The target is the Mce-associated membrane protein of Nocardia huaxiensis: MAHADIGTGSAGFGQNDEQRAESIASDYAVGAATVDYRDFDSWQQRLKANTTPQLAAEFDGSAAQLREIIVPLRWVSTASLLAAKVISSSNGVYQVDVFIDSTATTTQSPSPVRTTITYKLTVDRNQGWKISDVSGNQF

The starting antibody Fv, with each chain numbered sequentially, is: VH: EVQLVESGGGLVQPGGSLRLSCAASGFIGIFIAIHWVRQAPGKGLEWVAYIDLKDGDTYYADSVKGRFTISADTSKNTAYLQMNSLRAEDTAVYYCARSFDLKDLRLYFMDYWGQGTLVTVSS VL: DIQMTQSPSSLSASVGDRVTITCRASQSIDDNLAWYQQKPGKAPKLLIYSTSILYSGVPSRFSGSRSGTDFTLTISSLQPEDFATYYCQQYDSPPFTFGQGTKVEIK

Backbone model:
């Protein structure tokens, strides 16, 4: 029950800052892994949510191509968080691995397929706690 | 717009080396694999290798394994094909192409292609 | 490796003809097959993915189907711009192999 006695958070990488980075990354990953081809625009907004302007513009620049794949495949997925962990940090920039339990259907997999999706997210405290990079096995 | 531009082709002697580049623009690398596909003069398409642009996962065709190395520079959105121990049968136009890398859904069809760069291996 | 056996290697046809090209996989690839069109001196262009889904901008005269490991590309009424070489490609597992190609020529 005892909370970690973390010093002043902004001067270093305290446990509270790591928990915040994990929460931010987790919320993003769940949103990104929640797909419904019938409402592509909502998914595009979730991909951009809490991202740096540069990353948001990159998603917008690819939106037409992603729509051309997701809509004909009739992709529907749901997502729930399995775990999130800060793997490294430096100067207020956090590398976070997020594991998502996803269940999806497409025209190729009409019966639901359950899988684990791993997101590798960069959360940048210096840019207002925004996600600045997304990589790993995701969409 | 998505664009892929190959460079680095040329004439090289058997046993020599050459490095091809594929500069990609207009998309996000986190969903993308870059493939190399070659076409010998008058012949069909032969898949060579791919790389996941962000996490670096790779695969090679047996005909090039151990001789070719695919790599990426994510800061430049560029993939490279280092070709060593070149043989006459490696003579081809080399295309780079992109696919989505959605490993759970096997979407490794190539929706954008470069215009190709010619590699000639001749003594 | 999964071998893709494409037939015929070439065919001659007239504008308006129905053209059928087949591709056989050496093992099950589910629906993980794409068709490409290539004109001389140009890069291939994607026509169909997932066996039967037309890529954006591809005319509806192109269609794809499957029976087991046998895949078919059909052009319902051949147009002058359809004279090209066609390739199938499996993307079920690497290496992502192509068929040998079918050249469609003017009769």
């Amino acid at each position: 029950m005892a909370h970690a006695d973390i010093g002043t958070g902004s001067a270093g990488f305290g446990q509270n800052d790591e928990q915040r980075a994990e929460s931010i990354a987790s919320d993003y990953a769940v949103g990104a892994a929640t797909v419904d081809y019938r409402d592509f625009d909502s998914w595009q907004q979730r991909l951009k949510a809490n991202t740096t302007p540069q990353l948001a513009a990159e998603f917008d620049g690819s939106a037409a191509q992603l729509r051309e794949i997701i809509v004909p495949l009739r992709w529907v997925s749901t997502a729930s968080l399995l775990a999130a962990k800060v793997i490294s940090s430096s100067n207020g920039v956090y590398q976070v691995d997020v594991f998502i339990d996803s269940t999806a259907t497409t025209t190729q997999s009409p019966s639901p397929v359950r899988t684990t999706i791993t997101y590798k997210l960069t959360v940048d405290r210096n840019q207002g706690w925004k996600i600045s990079d997304v990589s790993g096995n995701q969409f | 717009e998505v664009q892929l531009v190959e460079s680095g082709g040329g004439l090289v002697q058997p046993g020599g080396s050459l490095r091809l580049s594929c500069a990609a623009s207009g998309f996000i690398g986190i969903f993308i694999a870059i493939h190399w596909v070659r076409q010998a003069p008058g012949k069909g398409l032969e898949w060579v290798a791919y790389i996941d642009l962000k996490d670096g996962d790779t695969y090679y065709a047996d005909s090039v394994k151990g001789r070719f190395t695919i790599s990426a520079d994510t800061s430049k959105n560029t993939a490279y094909l280092q070709m060593n121990s070149l043989r006459a049968e490696d003579t081809a136009v080399y295309y780079c192409a992109r696919s989505f890398d959605l490993k759970d859904l096997r979407l490794y069809f190539m929706d954008y292609w470069g215009q190709g760069t010619l590699v000639t291996v001749s003594s | 490796d999964i071998q893709m056996t494409q037939s015929p290697s070439s065919l001659s046809a007239s504008v308006g003809d129905r053209v059928t090209i087949t591709c056989r996989a050496s093992q099950s690839i589910d629906d993980n097959l794409a068709w490409y069109q290539q004109k001389p001196g140009k890069a291939p262009k994607l026509l169909i993915y997932s066996t039967s889904i037309l890529y954006s901008g591809v005319p509806s005269r192109f269609s794809g189907s499957r029976s087991g490991t046998d895949f078919t590309l059909t052009i319902s009424s051949l147009q002058p711009e359809d004279f090209a070489t066609y390739y199938c490609q499996q993307y079920d597992s690497p290496p992502f192999t192509f068929g040998q190609g079918t050249k469609v020529e003017i009769k």

Every structure and outcome described here is a computed prediction, not a laboratory measurement.

The first mutant, heavy F100N, replaces a CDR-H3 ring lying against target helix residues Q65, L66 and I69. In the model, it appears to bind worse, so the starting design remains the current lead. No reliable binding mode emerges, plausibly because a polar amide suits the leucine and isoleucine poorly.

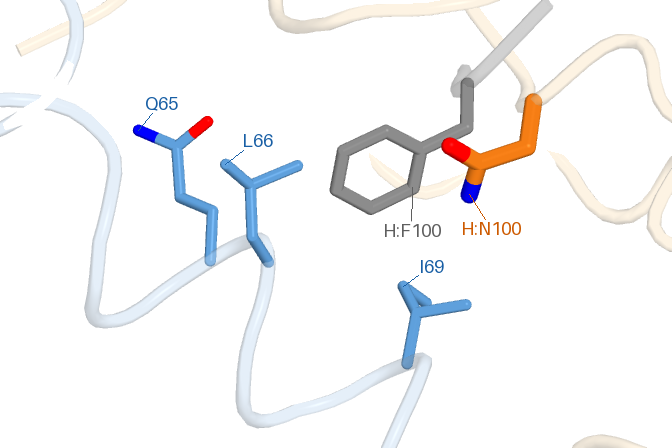
Heavy F100N beside target Q65, L66 and I69, with the old side chain gray, the new one orange and target residues blue. Each close-up shows one of several predicted models, with close polar atoms joined by dashes; a bond that most other predictions lack is treated as absent in the text.

Heavy F100E/light S50N changes the same ring and a CDR-L2 serine hydrogen-bonded to target Q108. The mutant's predicted grip is looser than the current lead's. It cannot be placed with confidence; burying a carboxylate may be costly, although the two effects cannot be separated.

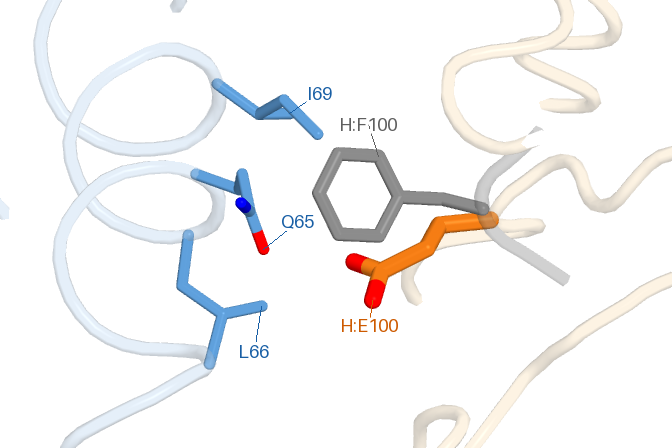
Heavy F100E beside target Q65, L66 and I69.

Heavy F100A/light S56R alters that ring and a CDR-L2 serine hydrogen-bonded to target E68. The modelled grip stays about as it was, and the current lead is retained. In a shifted pose, heavy A100 grazes target I69 and light R56 forms a salt bridge with target E68, which may offset the lost packing.

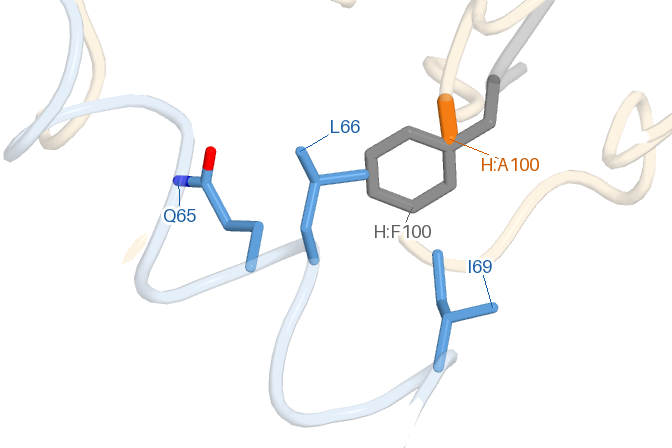
Heavy F100A beside target Q65, L66 and I69.

Heavy L105W/light S56Q replaces a CDR-H3 leucine touching target W75 and T106, along with the serine bonded to target E68. As a result, predicted affinity increases, and this mutant becomes the current lead. Heavy W105 has no lasting contact and light Q56 only brushes target E68. The benefit may come from a changed pose, which brings heavy F31, D104 and R106 against target L47, W75 and V113, respectively.

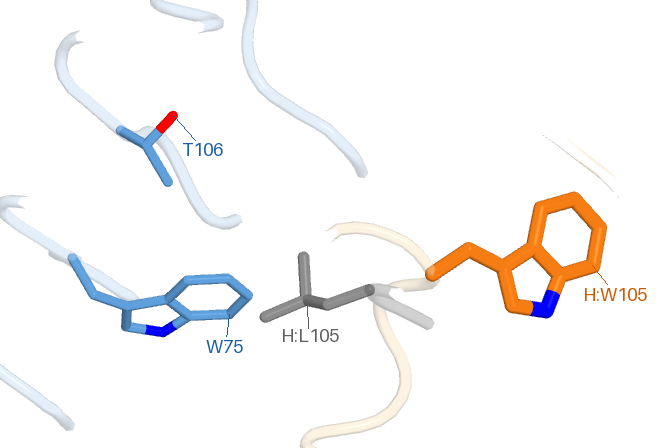
Heavy L105W with target W75 and T106.

Heavy G29K/heavy K54S/light D31E is examined next. The CDR-H1 glycine has no stable contact, the CDR-H2 lysine touches target S135, and the CDR-L1 aspartate touches target Q108. Computed binding is greatly enhanced, making this the current lead. Heavy K29 forms a salt bridge with target D133, heavy S54 skims the surface, and light E31 still meets target Q108. Heavy framework residues A72 and D73 gain hydrogen bonds to target F139 and Q138. Charge pairing and a closer approach to the target's tail may both contribute.

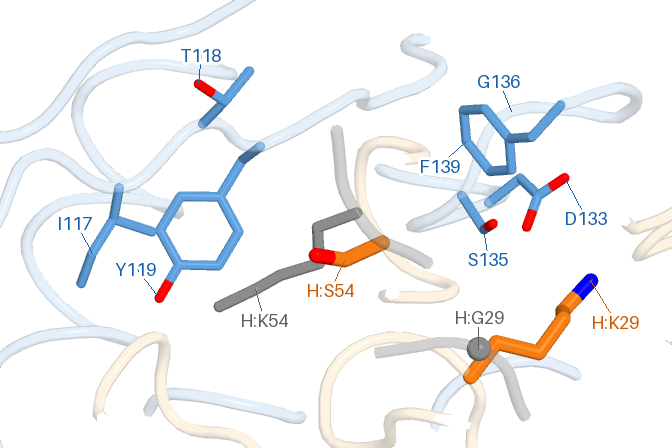
Heavy G29K/K54S near target T118, D133, S135 and F139.

Heavy K103Y replaces a CDR-H3 lysine resting on target strand residue I117. The prediction classes it as roughly affinity-neutral, and it is not kept. The tyrosine reaches both target I117 and Y119, but hydrogen bonds to target Q108 and S109 disappear elsewhere, perhaps cancelling the gain.

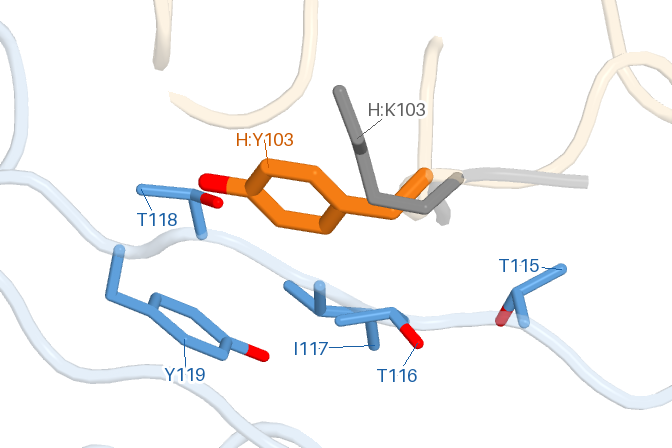
Heavy K103Y along target T115 to Y119.

Heavy D55V/heavy D104Y/light E31G removes acidic side chains touching target T118, W75 and Q108, respectively. The modelled mutant appears far worse at binding than the current lead. It has no dependable pose, so contacts cannot show which mutation is responsible.

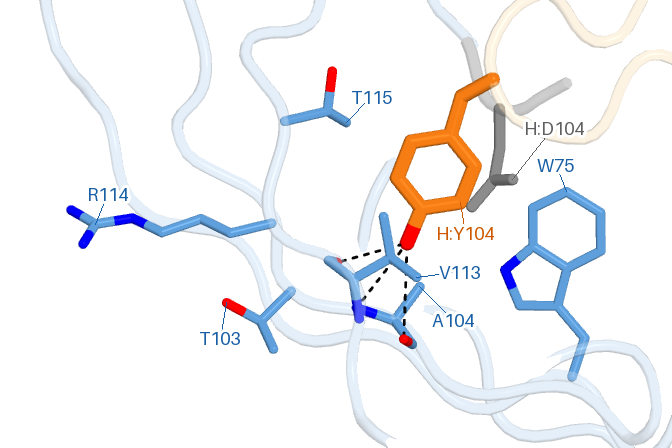
Heavy D104Y near target W75, V113 and T115.

Light N32Y enlarges a CDR-L1 residue in marginal contact with target S109. The predicted grip is tighter than before, and the mutant becomes the current lead. The tyrosine lies against target Q108 and S109, while heavy R106 and light D30 gain hydrogen bonds to that loop. Fuller coverage by the ring probably outweighs the contacts lost elsewhere.

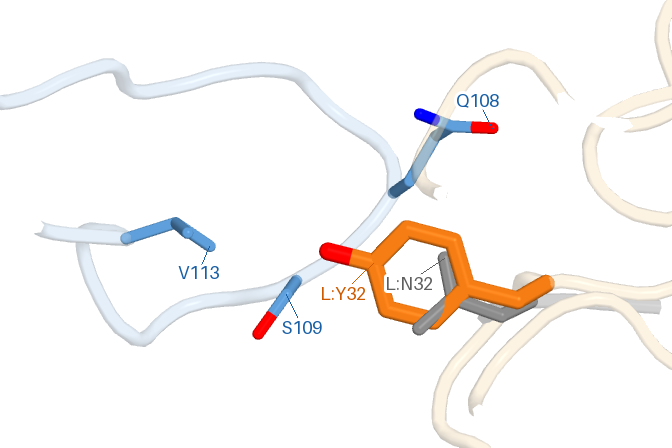
Light N32Y with target Q108, S109 and V113.

Heavy I30F/A33Y/L102S alters a CDR-H1 isoleucine on target Y119 and V134, an alanine without a regular partner, and a CDR-H3 leucine on target W43, I70 and W75. The computed grip is thereby greatly loosened. Heavy F30 meets target F59 and V134, but heavy Y33 and S102 hold nothing consistently, and heavy F31 loses target L47 and L66. Disrupted hydrophobic packing is a likely cause, though no single mutation is isolated.

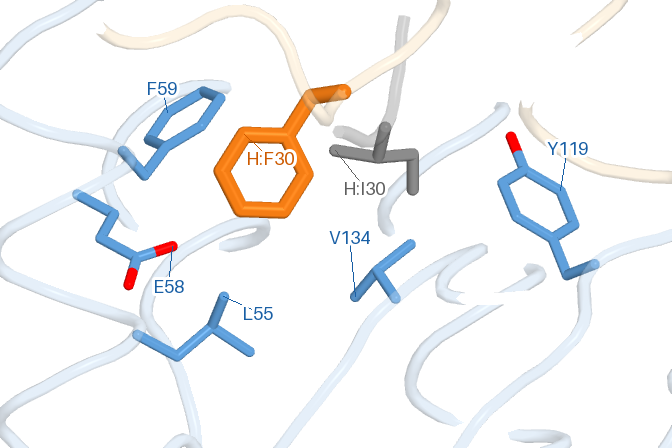
Heavy I30F near target F59, Y119 and V134.

Heavy D55S/light Y91G replaces a CDR-H2 aspartate against target K120 and a CDR-L3 tyrosine that lies against and hydrogen-bonds to target Q108. As a result, predicted affinity falls sharply. Heavy S55 touches target N137, light G91 is disengaged, and the binder shifts, losing its backbone bond to target F139. The missing tyrosine may have helped set its orientation.

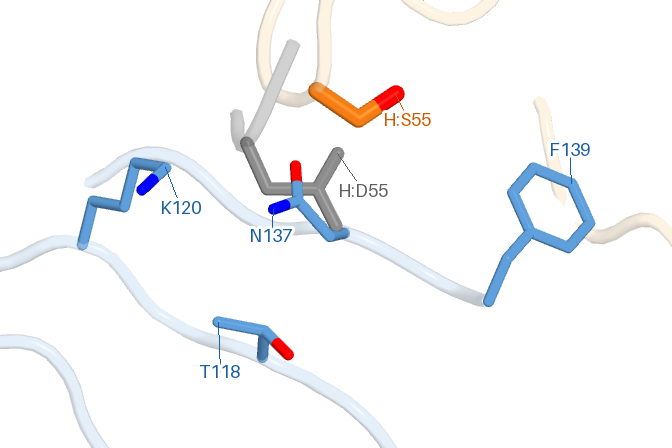
Heavy D55S with target T118, K120, N137 and F139.

Light Y91L changes that partner of target Q108 alone. Modelled binding is greatly diminished relative to the current lead. Leucine finds no persistent contact, the pose moves, and heavy F31 and A72 again lose interactions. Hydrophobicity alone seems unable to replace the tyrosine's reach and hydroxyl.

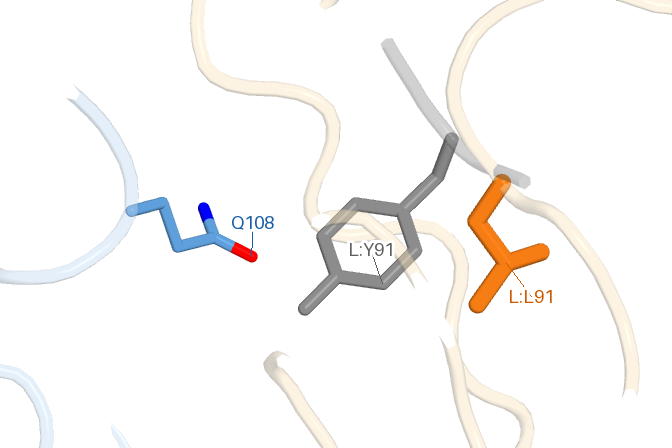
Light Y91L beside target Q108.

Heavy S54G/light Y49G removes a serine lightly touching the target around S135 and a framework tyrosine that covers target I69 and L73 while bonding to the target E68 backbone. The prediction classes it as strongly affinity-reducing. No trustworthy pose results; lost tyrosine packing and added backbone flexibility are both possible causes.

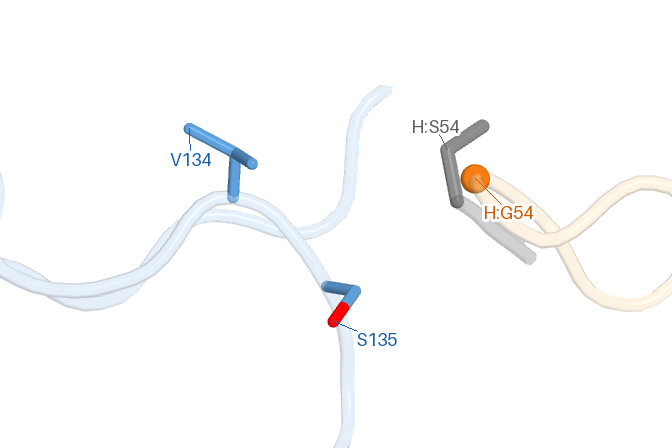
Heavy S54G near target V134 and S135, with the mutant laid onto the earlier design's pose.

Light D30N/Y49K changes the same tyrosine and a CDR-L1 aspartate hydrogen-bonded to target S109. In the model, the pair leaves the binder far worse at binding. The pose shifts, light N30 disengages, and light K49 keeps the backbone bond without covering target I69 and L73, suggesting that this bond alone is insufficient.

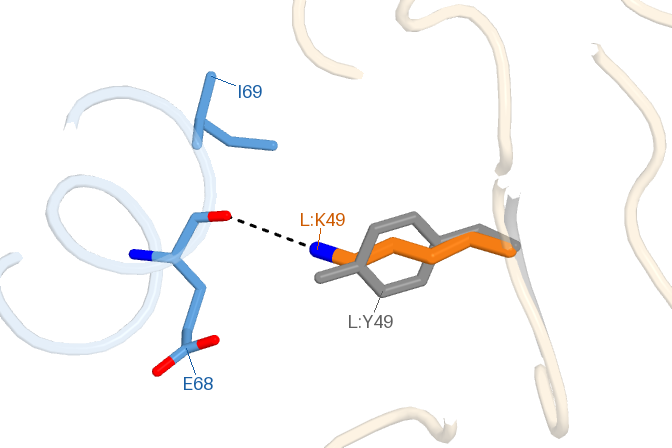
Light Y49K near target E68 and I69, with the old binder laid onto the new pose.

Heavy K29R/F100L exchanges the lysine paired with target D133 and the ring on target Q65, L66 and I69. The expected grip is hardly tighter or looser, so the current lead stands. Arginine forms salt bridges with target E58 and D133, and leucine retains target L66 and I69. Conserving charge and nonpolar character apparently suffices.

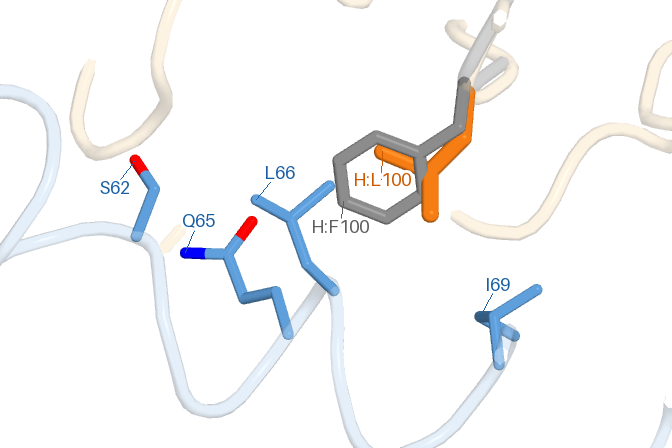
Heavy F100L with target S62, Q65, L66 and I69.

Heavy S54Q/F100Y alters the serine near target S135 and the same helix-facing ring. The predicted grip is thereby loosened. Glutamine makes only glancing contacts, while tyrosine keeps target L66 and I69 and hydrogen-bonds to target Q65. Heavy F31 and L102 lose target L66 and I70, so added bulk or polarity may disturb neighbouring packing.

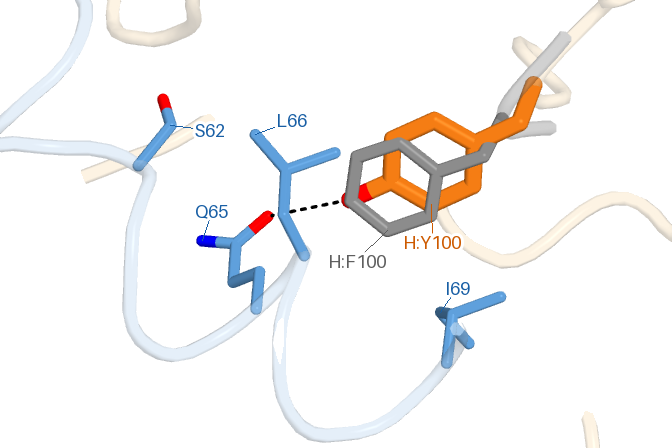
Heavy F100Y with target S62, Q65, L66 and I69.

Heavy F31E puts a charge in place of a CDR-H1 ring nestled among target W43, L47, F59 and L66. Computed affinity roughly holds, and the current lead is unchanged. The binder repositions, leaving glutamate faintly touching target S135 to N137. New contacts from heavy I28 and K29 may compensate for the ring.

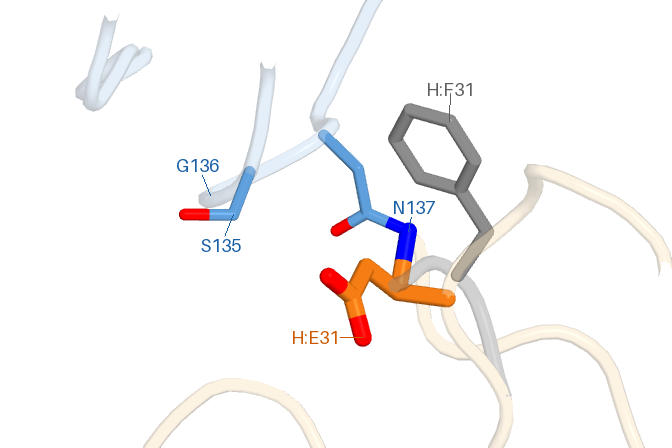
Heavy F31E near target S135, G136 and N137, with the old binder laid onto the new pose.

Heavy I28V/D55L replaces a CDR-H1 isoleucine on target E58 and F59 and the aspartate against target K120. Predicted binding is essentially unaffected, and neither mutation is kept. Valine preserves the isoleucine's contacts, including a backbone bond to target S62, and leucine touches target T118 and K120, suggesting that heavy position 55 need not be charged.

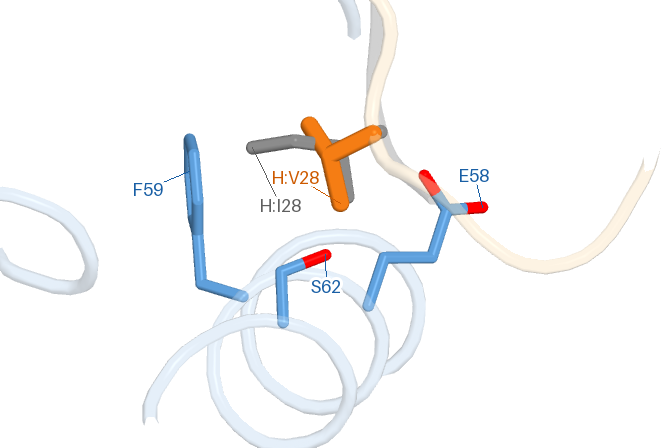
Heavy I28V with target E58, F59 and S62.

The best design overall, predicted to bind far better than the start through a confidently modelled interface, carries heavy G29K/K54S/L105W and light D31E/N32Y/S56Q: VH: EVQLVESGGGLVQPGGSLRLSCAASGFIKIFIAIHWVRQAPGKGLEWVAYIDLSDGDTYYADSVKGRFTISADTSKNTAYLQMNSLRAEDTAVYYCARSFDLKDWRLYFMDYWGQGTLVTVSS VL: DIQMTQSPSSLSASVGDRVTITCRASQSIDEYLAWYQQKPGKAPKLLIYSTSILYQGVPSRFSGSRSGTDFTLTISSLQPEDFATYYCQQYDSPPFTFGQGTKVEIK

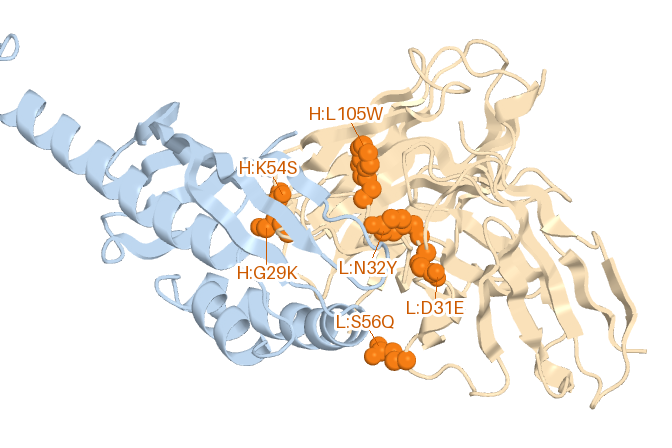
The final complex, with the target pale blue, the binder pale orange and side chains that differ from the start as orange spheres.

The predictions favor tyrosines at light 32 and 91 against the target Q108–S109 loop, each supported by a single mutation. On the target helices, they favor a nonpolar residue at heavy 100 and, judging from combined mutations, leucine at heavy 102 and tyrosine at light 49. A positive charge at heavy 29 facing target D133 and serine at heavy 54 are favored as part of a group that accompanies framework bonding to the target's tail. Heavy W105 and light Q56 help jointly, with little direct contact.

Heavy 28, 31, 55 and 103 each tolerate at least one substitution, although at heavy 31 the pose changes. For predicted affinity, the changes to avoid are polar residues at heavy 100, loss of the light 91 tyrosine, and combinations that strip light Y49, heavy L102 or several acidic contact residues at once.